Substitutions in a nanobody against a cyanobacterial nucleotidyl transferase domain

Target, a polymerase nucleotidyl transferase domain-containing protein from Cyanophyceae: MNIQKKSSNFIQQRLKLSPIDITNICEQWKIKKMSLFGSILREDFNHNSDIDILIQFAPYARQGLLTLAKLKHHLEDMTQRSVDIVVQESVENSENWIRKEEILNTAQIIYEQR

Starting nanobody (VHH), numbered sequentially along the chain: EVQLVESGGGLVQAGGFLRLSCELRGSTFGLNNVAWFRQAPGKEREFVAGMSLDTSYAEFVKGRFTISRDNAKSTVYLQMSSLKPEDTAIYFCARVTNIFGEISEEQVSYWGRGTQVTVSS

Predicted starting complex, target first:
């Protein structure tokens, strides 16, 4: 019995990035894994909602606050929405178990380098 | 590095039950992005069931299989019931990206080794 079809199509419409766009961004910025979380995955997402993105950078990739700011601005230009970027290591090191559990149970991987 | 370890396959009579398990090792997050595929002898690998934001099933499943998860054990399950000889195959679990429509092999990041399911008549 097919219970749930088309569920991921609404996310693609909300994100407004093609698979090619996502691949190019992740290659350019040396991202090993990109996931979505937050309201973009829920029914309460609207025209005012931010896009919450979880990033894991590839090994040996150099990143800092300037790199994250540039990536944020690039994604905001492409999606025409505010983007909040969270680095996966910061979540893994967090003592905020509620935030860790929320991300673990809800995040949807949209790109993962093999 | 991510590893997917399947277990629970075996020989069962038609109409029987099996529960397959897929343990994710080396992953911090991502039980929401797991799918089961199968490959019968001489056939191409085909999608069976997927877990993402929602669950999805291939048409041939027709309500006989249920995918589920246990986050504490880092494990995804495929509960199979009403098994038919046509279900005989190697079953693979796979880590997938799945926001772009139907799940296919092109969306697989990592494959498990597979577990054999044999359904006798």
């Amino acid at each position: 019995m097919n219970i749930q079809k088309k569920s991921s199509n609404f996310i693609q419409q909300r994100l407004k990035l093609s698979p090619i766009d996502i691949t190019n961004i992740c290659e350019q910025w040396k991202i090993k894994k990109m996931s979505l979380f937050g309201s973009i995955l829920r029914e309460d997402f609207n025209h005012n909602s931010d896009i919450d993105i979880l990033i894991q950078f590839a090994p040996y990739a150099r990143q800092g606050l300037l790199t994250l700011a540039k990536l944020k601005h690039h994604l905001e230009d492409m999606t025409q929405r505010s983007v909040d970027i969270v680095v996966q290591e910061s979540v893994e090191n967090s003592e905020n178990w509620i935030r860790k559990e929320e991300i673990l149970n809800t995040a949807q991987i949209i790109y993962e380098q093999r | 590095e991510v590893q997917l370890v399947e277990s629970g396959g075996g020989l069962v009579q038609a109409g029987g039950f099996l529960r397959l398990s897929c343990e994710l090792r080396g992953s911090t997050f991502g039980l929401n992005n797991v799918a089961w595929f199968r490959q019968a002898p001489g056939k191409e690998r085909e999608f069976v069931a997927g877990m993402s934001l929602d669950t999805s099933y291939a048409e041939f499943v027709k309500g006989r299989f249920t995918i589920s998860r246990d986050n504490a054990k880092s494990t995804v399950y495929l509960q199979m019931s009403s098994l038919k000889p046509e279900d005989t195959a190697i079953y693979f679990c796979a880590r997938v990206t799945n926001i772009f429509g139907e799940i296919s092999e092109e969306q697989v990041s990592y494959w498990g080794r597979g577990t054999q399911v044999t359904v006798s008549s």

All structures and effects on binding described here were computed, and none has been tested by experiment.

(1) For the binder carrying N32L and N33T, association was predicted to be strongly disfavored relative to the parent (the best design so far, here the starting nanobody), which was retained. Both CDR1 asparagines had hydrogen-bonded to the target backbone, N32 at N105 and A107, and N33 at I109. Leucine cannot form such bonds and threonine has a shorter reach, which may explain why the mutant could not be placed reliably.

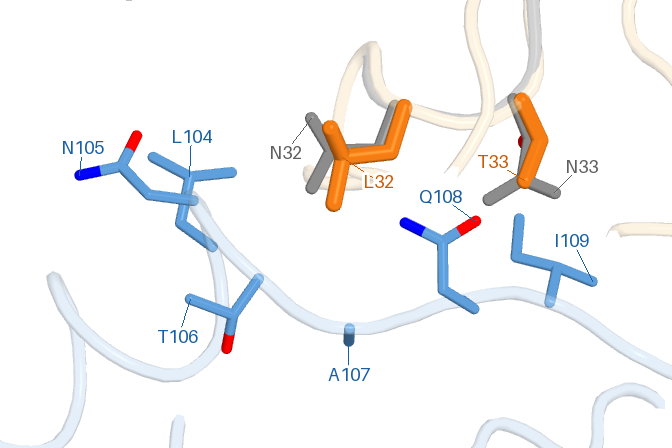
N32L and N33T superimposed on the parent's pose beside target L104 to I109, with old side chains gray, new ones orange and target residues blue. Dashes in these pictures mark polar contacts in a single prediction; some don't hold up in repeat predictions, and the text doesn't count them.

(2) The predicted affinity of the G30S/N32L mutant came out far behind the parent's, and its pose was uncertain. In CDR1, G30 had only grazed target I109, whereas N32 had bonded to the target backbone. Loss of the asparagine amide was a plausible cause shared with mutant 1, though neither mutant isolated it.

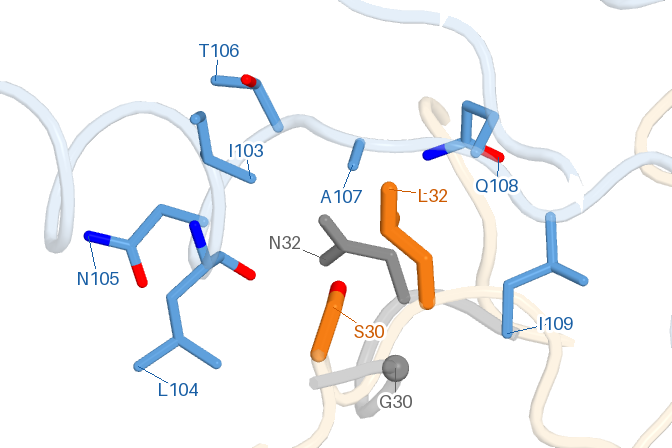
G30S and N32L superimposed on the parent's pose beside target I103 to I109.

(3) Carrying L53Y and Y110E, the modeled complex appeared much less stable than the parent's. L53 in CDR2 had rested against target F10, L41 and Q108, a largely nonpolar patch that tyrosine might overfill. Y110 in CDR3 had lain along target E112 and R114 and bonded to the Q113 backbone, so glutamate could have brought a like charge near E112. No dependable pose was available to test either explanation.

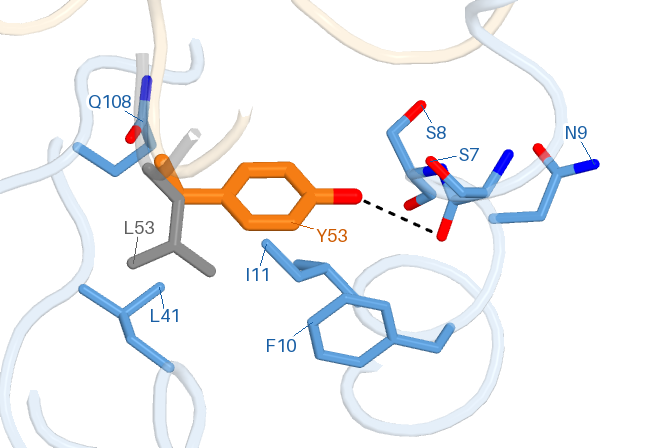
L53Y with target S7 to I11, L41 and Q108.

(4) The F29P/R95Y mutant was compared with the parent, and its predicted binding was judged far worse. F29 in CDR1 had set its ring against target Q88, I103 and L104. R95 in CDR3 had contacted target I109 and formed a salt bridge with E112, despite the nearby positive charge of target K33. Removing both the ring and the charge probably weakened separate anchors, and the binding mode was left unresolved.

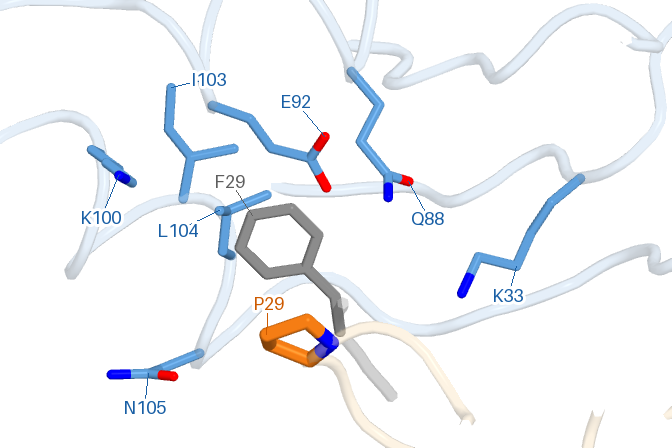
F29P with target K33, Q88, E92, I103 and L104.

(5) With Y57W and Y110K, computed association was heavily disfavored relative to the parent, and no trustworthy pose emerged. Y57 in CDR2 had made only marginal contact with target I3. Lysine at binder position 110 might have complemented target E112, but it also lacked the tyrosine ring and could have repelled target R114. Neither charge tried there had helped, although each came with a second substitution.

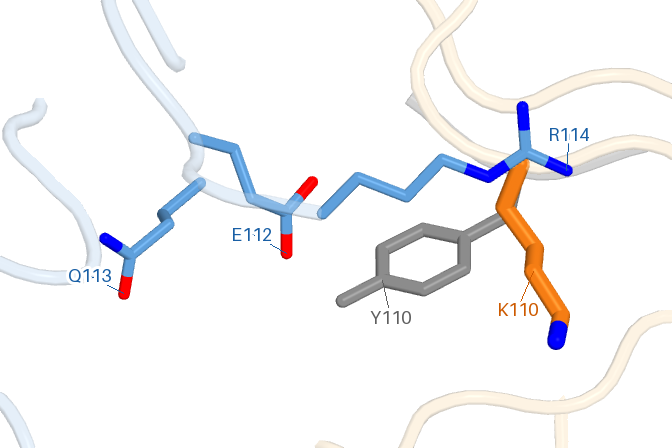
Y110K superimposed on the parent's pose beside target E112, Q113 and R114.

(6) The expected affinity of the N32F/S109Y mutant fell far behind the parent's. Phenylalanine, like leucine, could not reproduce the side-chain hydrogen bonds of binder N32. S109 in CDR3 had bonded to target E112 and, through its own backbone, to R114. Tyrosine kept a hydroxyl but carried it much farther out, so crowding was possible, although the complex was too uncertain to show it.

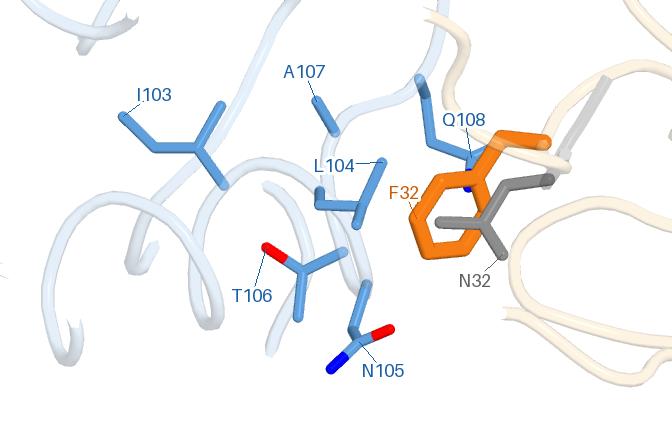
N32F superimposed on the parent's pose beside target I103 to Q108.

(7) With F29L and R95Y, the predicted complex appeared far less stable than the parent's and lacked a well-defined orientation. Leucine preserved the hydrophobic character of binder F29 but offered less surface to target Q88, I103 and L104. Because the salt bridge to target E112 was again removed, the result did not establish whether leucine alone would be tolerated.

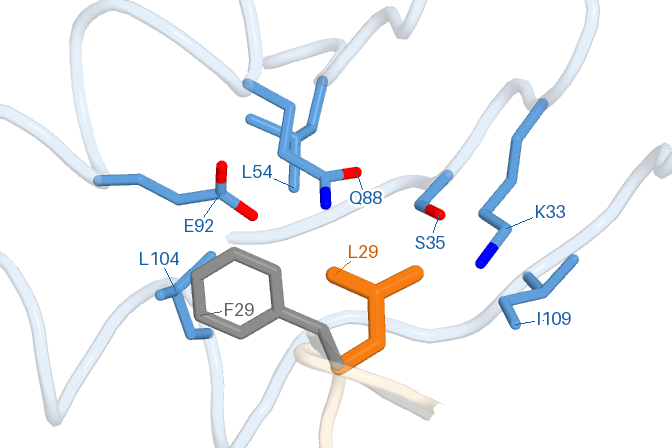
F29L with target K33, S35, L54, Q88, L104 and I109.

(8) Binding of the T55Y/R95H mutant was judged much worse than the parent's in the model, with no reliable placement. T55 in CDR2 had merely brushed target Q4. Histidine is shorter than arginine and mostly uncharged at neutral pH, so it was probably a poor partner for target E112. An effect of the bulky tyrosine could not be excluded.

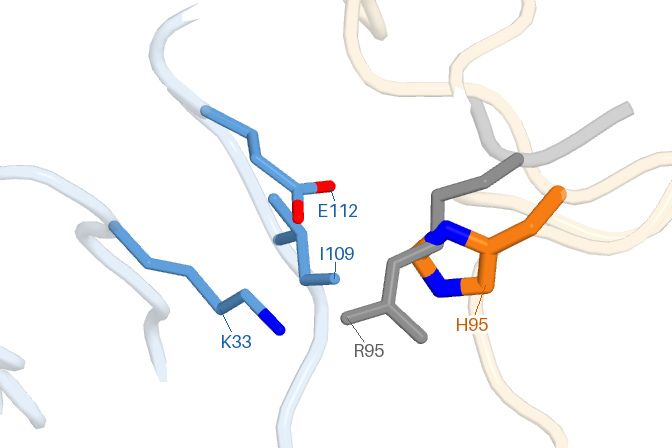
R95H with target K33, I109 and E112.

(9) For the N33H/L53R mutant, association was predicted to be strongly disfavored relative to the parent. Binder N33 had fitted against target Q108 and I109 while bonding to the I109 backbone, a geometry that a histidine ring might not match. Arginine introduced length and charge where binder L53 had met target F10 and L41. Both explanations remained inferences, as the pose was undetermined.

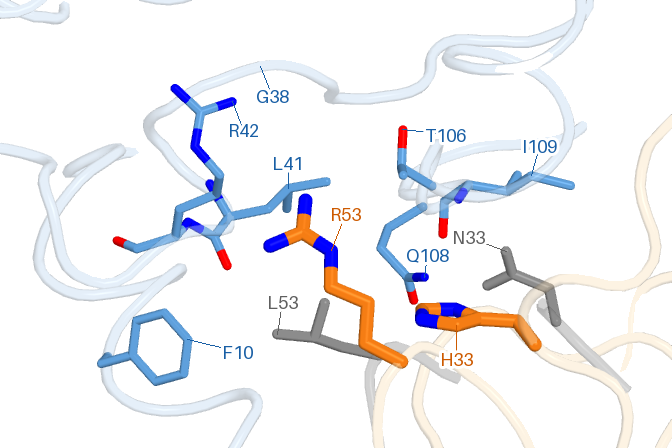
N33H and L53R superimposed on the parent's pose beside target F10, L41, R42, Q108 and I109.

(10) The modeled affinity of the N33L/Y57G mutant came out far behind the parent's, without a credible pose. Leucine is close to asparagine in size but cannot bond to the backbone of target I109. Binder Y57 had contributed little direct contact, although replacing it with glycine could have loosened CDR2.

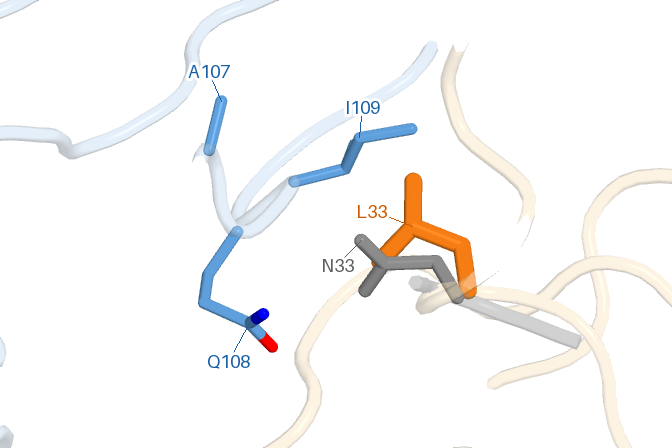
N33L superimposed on the parent's pose beside target A107, Q108 and I109.

(11) Carrying F29Y and I99E, the computed complex appeared much less stable than the parent's. Tyrosine added a hydroxyl to a ring that had lain against target I103 and L104, and glutamate replaced a CDR3 isoleucine that had leaned on target I110. Each put a polar group at a hydrophobic contact, where shedding water may have been costly. The new contacts could not be determined.

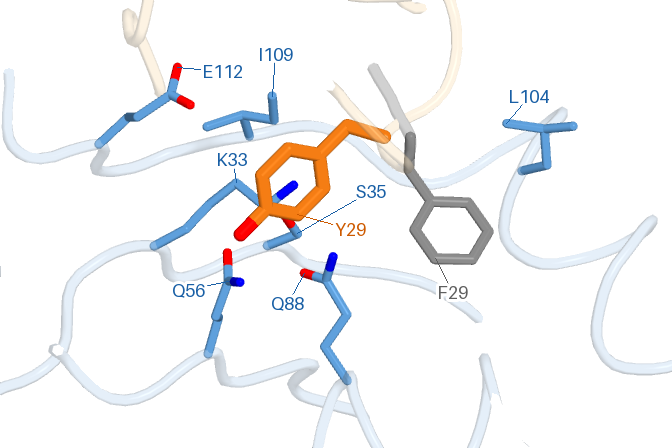
F29Y superimposed on the parent's pose beside target K33, S35, Q88, L104 and I109.

(12) The predicted binding of the T55N/R95Y mutant was judged worse than the parent's, and its pose was again unreliable. Binder T55 had been peripheral, so the lost salt bridge to target E112 was the likelier cause. The deficit was smaller than when R95Y accompanied F29P or F29L, suggesting that the changes at F29 had carried a cost of their own.

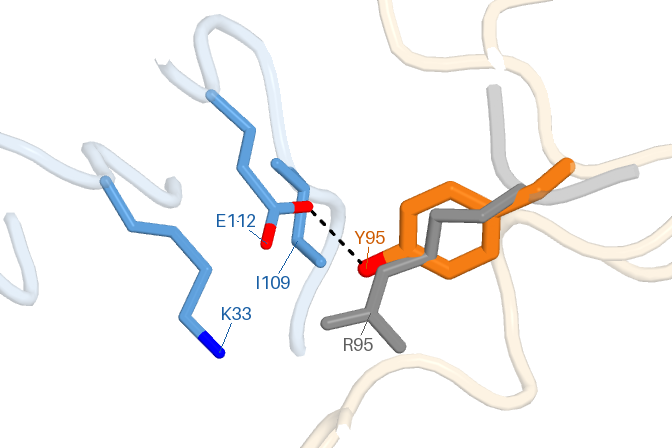
R95Y with target K33, I109 and E112.

(13) With N33L and S56D, modeled association was greatly disfavored relative to the parent. S56 in CDR2 had scarcely reached target Q4, and the role of its new charge was unclear in the absence of a settled pose. The result resembled mutant 10, consistent with a need for the hydrogen bond from binder N33 to the target backbone.

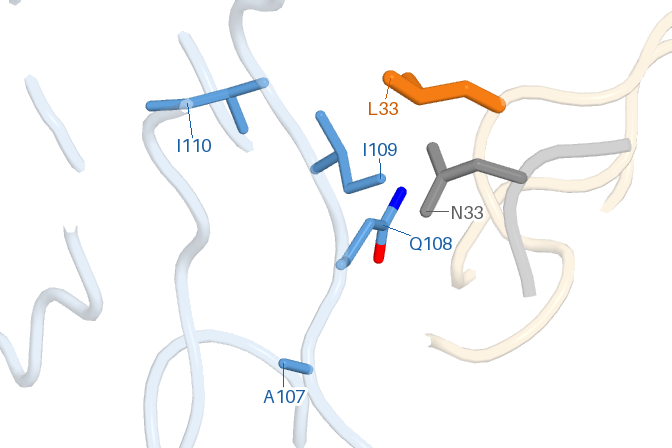
N33L with target A107 to I110.

(14) The predicted affinity of the G30E/S109Q mutant came out far behind the parent's, and its placement was uncertain. Glutamate added bulk and charge where binder G30 had skirted target I109. Glutamine can form hydrogen bonds but, like tyrosine earlier, may have been too large for the place of binder S109 beside target E112.

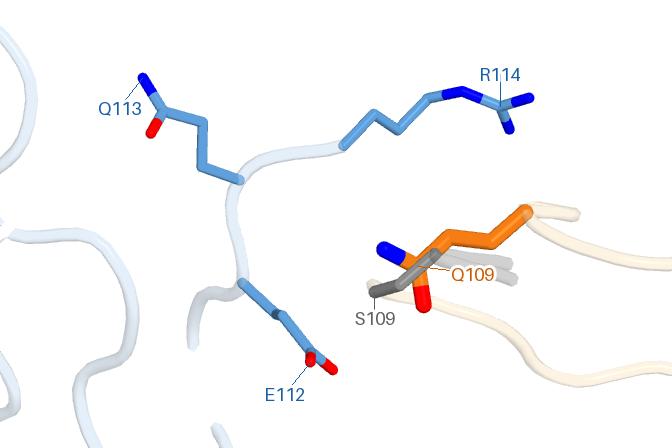
S109Q with target E112, Q113 and R114.

(15) Carrying S52V and D54E, the modeled complex appeared far more stable than the parent's, and this mutant became the parent. In CDR2, D54 had only grazed target Q4 and S7, whereas the longer E54 lay against S7 and hydrogen-bonded to it. V52, like the serine before it, made little contact with target Q108. Elsewhere, binder F29 gained contact with target I109, and binder N32 added hydrogen bonds to the target T106 backbone and, through its own backbone, to Q108. Binder R95 lost contact with target I109, T97 lost contact with target Y111, and S109 lost its hydrogen bond to target E112. The added reach of glutamate and a closer seating of CDR1 may have outweighed these losses, but neither substitution could be credited alone.

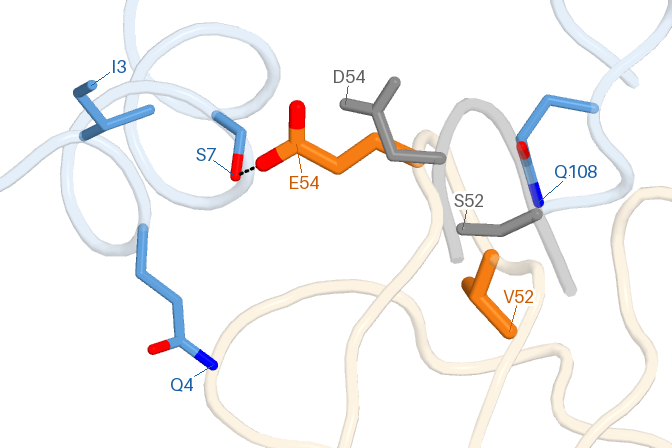
S52V and D54E with target I3, Q4, S7 and Q108.

(16) The predicted binding of the T28S/T97S mutant was judged better than that of the new parent, and both substitutions were carried forward. In that parent, T28 in CDR1 had only brushed target E92 and L104. S28 sat against E92 and hydrogen-bonded to it, recovering a bond seen in the starting design. In CDR3, T97 had rested on target I109, whereas S97 contacted target E112 and formed a backbone-to-backbone hydrogen bond with target Y111. Binder R95 regained target I109 and binder S109 regained its bond to target E112, while binder F100 lost contact with target I11. Removing the threonine methyl groups may have let the loops approach more closely, though the two effects were not separated.

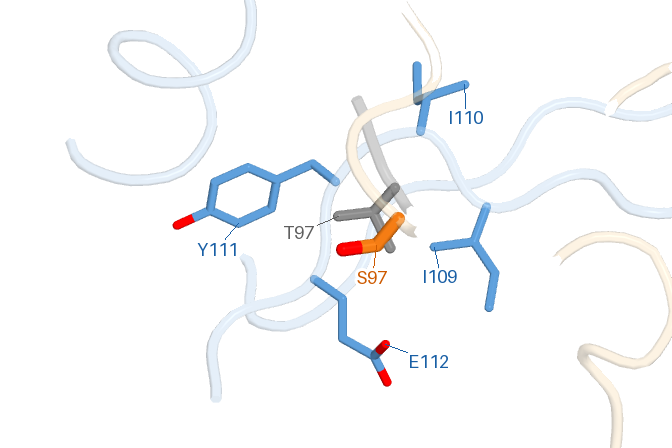
T97S with target I109 to E112.

(17) For the binder carrying R95G and I99Q, predicted association was strongly disfavored relative to the parent, which was retained. Glycine removed the side chain that had paired with target E112 and contacted I109. Binder I99 had lain against target Q108 and I110, with its backbone bonded to S8. Glutamine could in principle keep that bond but, like glutamate earlier, probably suited I110 poorly. No dependable pose was obtained.

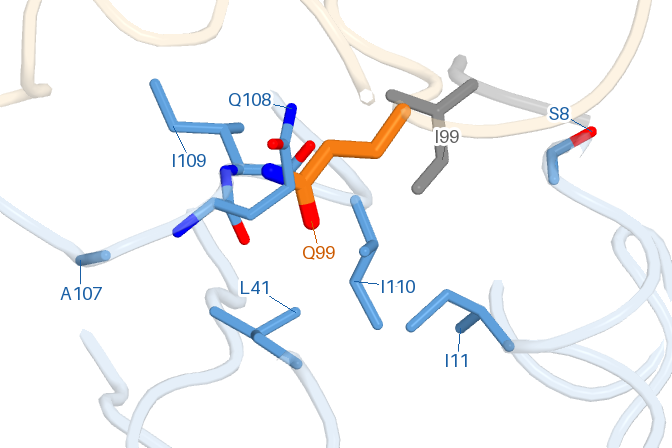
I99Q superimposed on the parent's pose beside target S8, I11, Q108 and I110.

(18) The computed affinity of the N33Y/Y110H mutant came out far behind the parent's, with an unresolved pose, and neither substitution was kept. Binder N33 had hydrogen-bonded to target Q108 and the I109 backbone, an arrangement that tyrosine was probably too large to preserve. Histidine offered a smaller, more polar ring where binder Y110 had covered target E112.

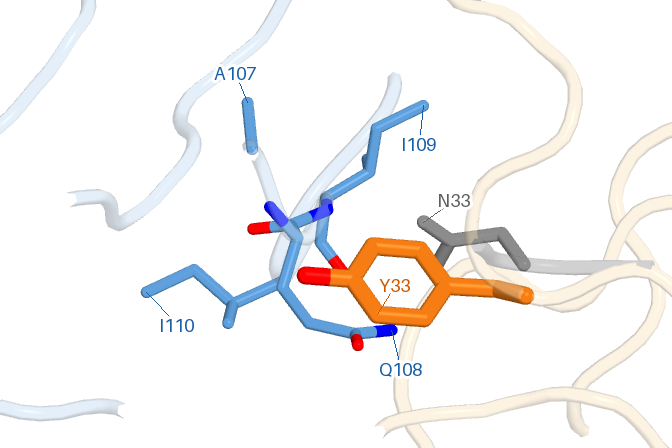
N33Y superimposed on the parent's pose beside target A107 to I110.

The best design was mutant 16, carrying T28S, S52V, D54E and T97S. It was predicted to bind far better than the starting nanobody, with moderate confidence in the modeled interface.

Final sequence: EVQLVESGGGLVQAGGFLRLSCELRGSSFGLNNVAWFRQAPGKEREFVAGMVLETSYAEFVKGRFTISRDNAKSTVYLQMSSLKPEDTAIYFCARVSNIFGEISEEQVSYWGRGTQVTVSS

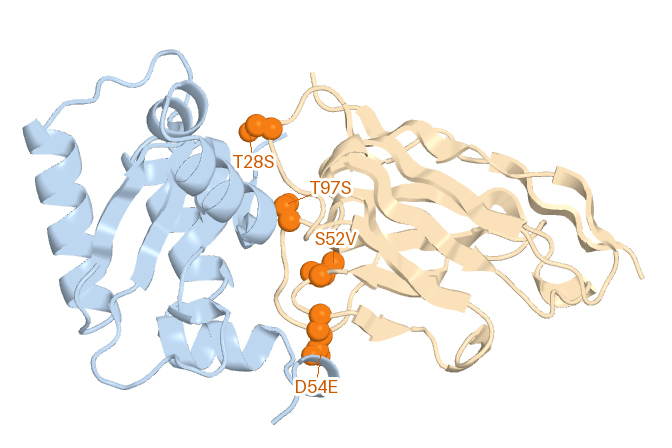
The whole final complex, with the target pale blue, the binder pale orange and the side chains that differ from the start shown as orange spheres.

Overall, the predictions favored a binder that followed target N105 to R114 with hydrogen bonds, many to the backbone. Compact amides suited binder positions 32 and 33, a small hydroxyl suited 109, and R95 and Y110 engaged target E112 through charge and ring contact, respectively. Hydrophobic side chains flanked this stretch: binder F29 against target L54, L104 and I109, binder L53 against target I11, and binder I99 against target I110. Binder F100, which was never varied, rested on target Q12, P19 and I22.

The predicted gains came from modest, paired changes at weakly engaged positions: valine at binder 52 with glutamate at 54, and serines at 28 and 97. The predictions argued against replacing binder N32, N33, F29 or Y110, removing the charge of R95, enlarging L53 or S109, or making I99 polar. Because every mutant carried two substitutions, these preferences remained inferences about the individual positions.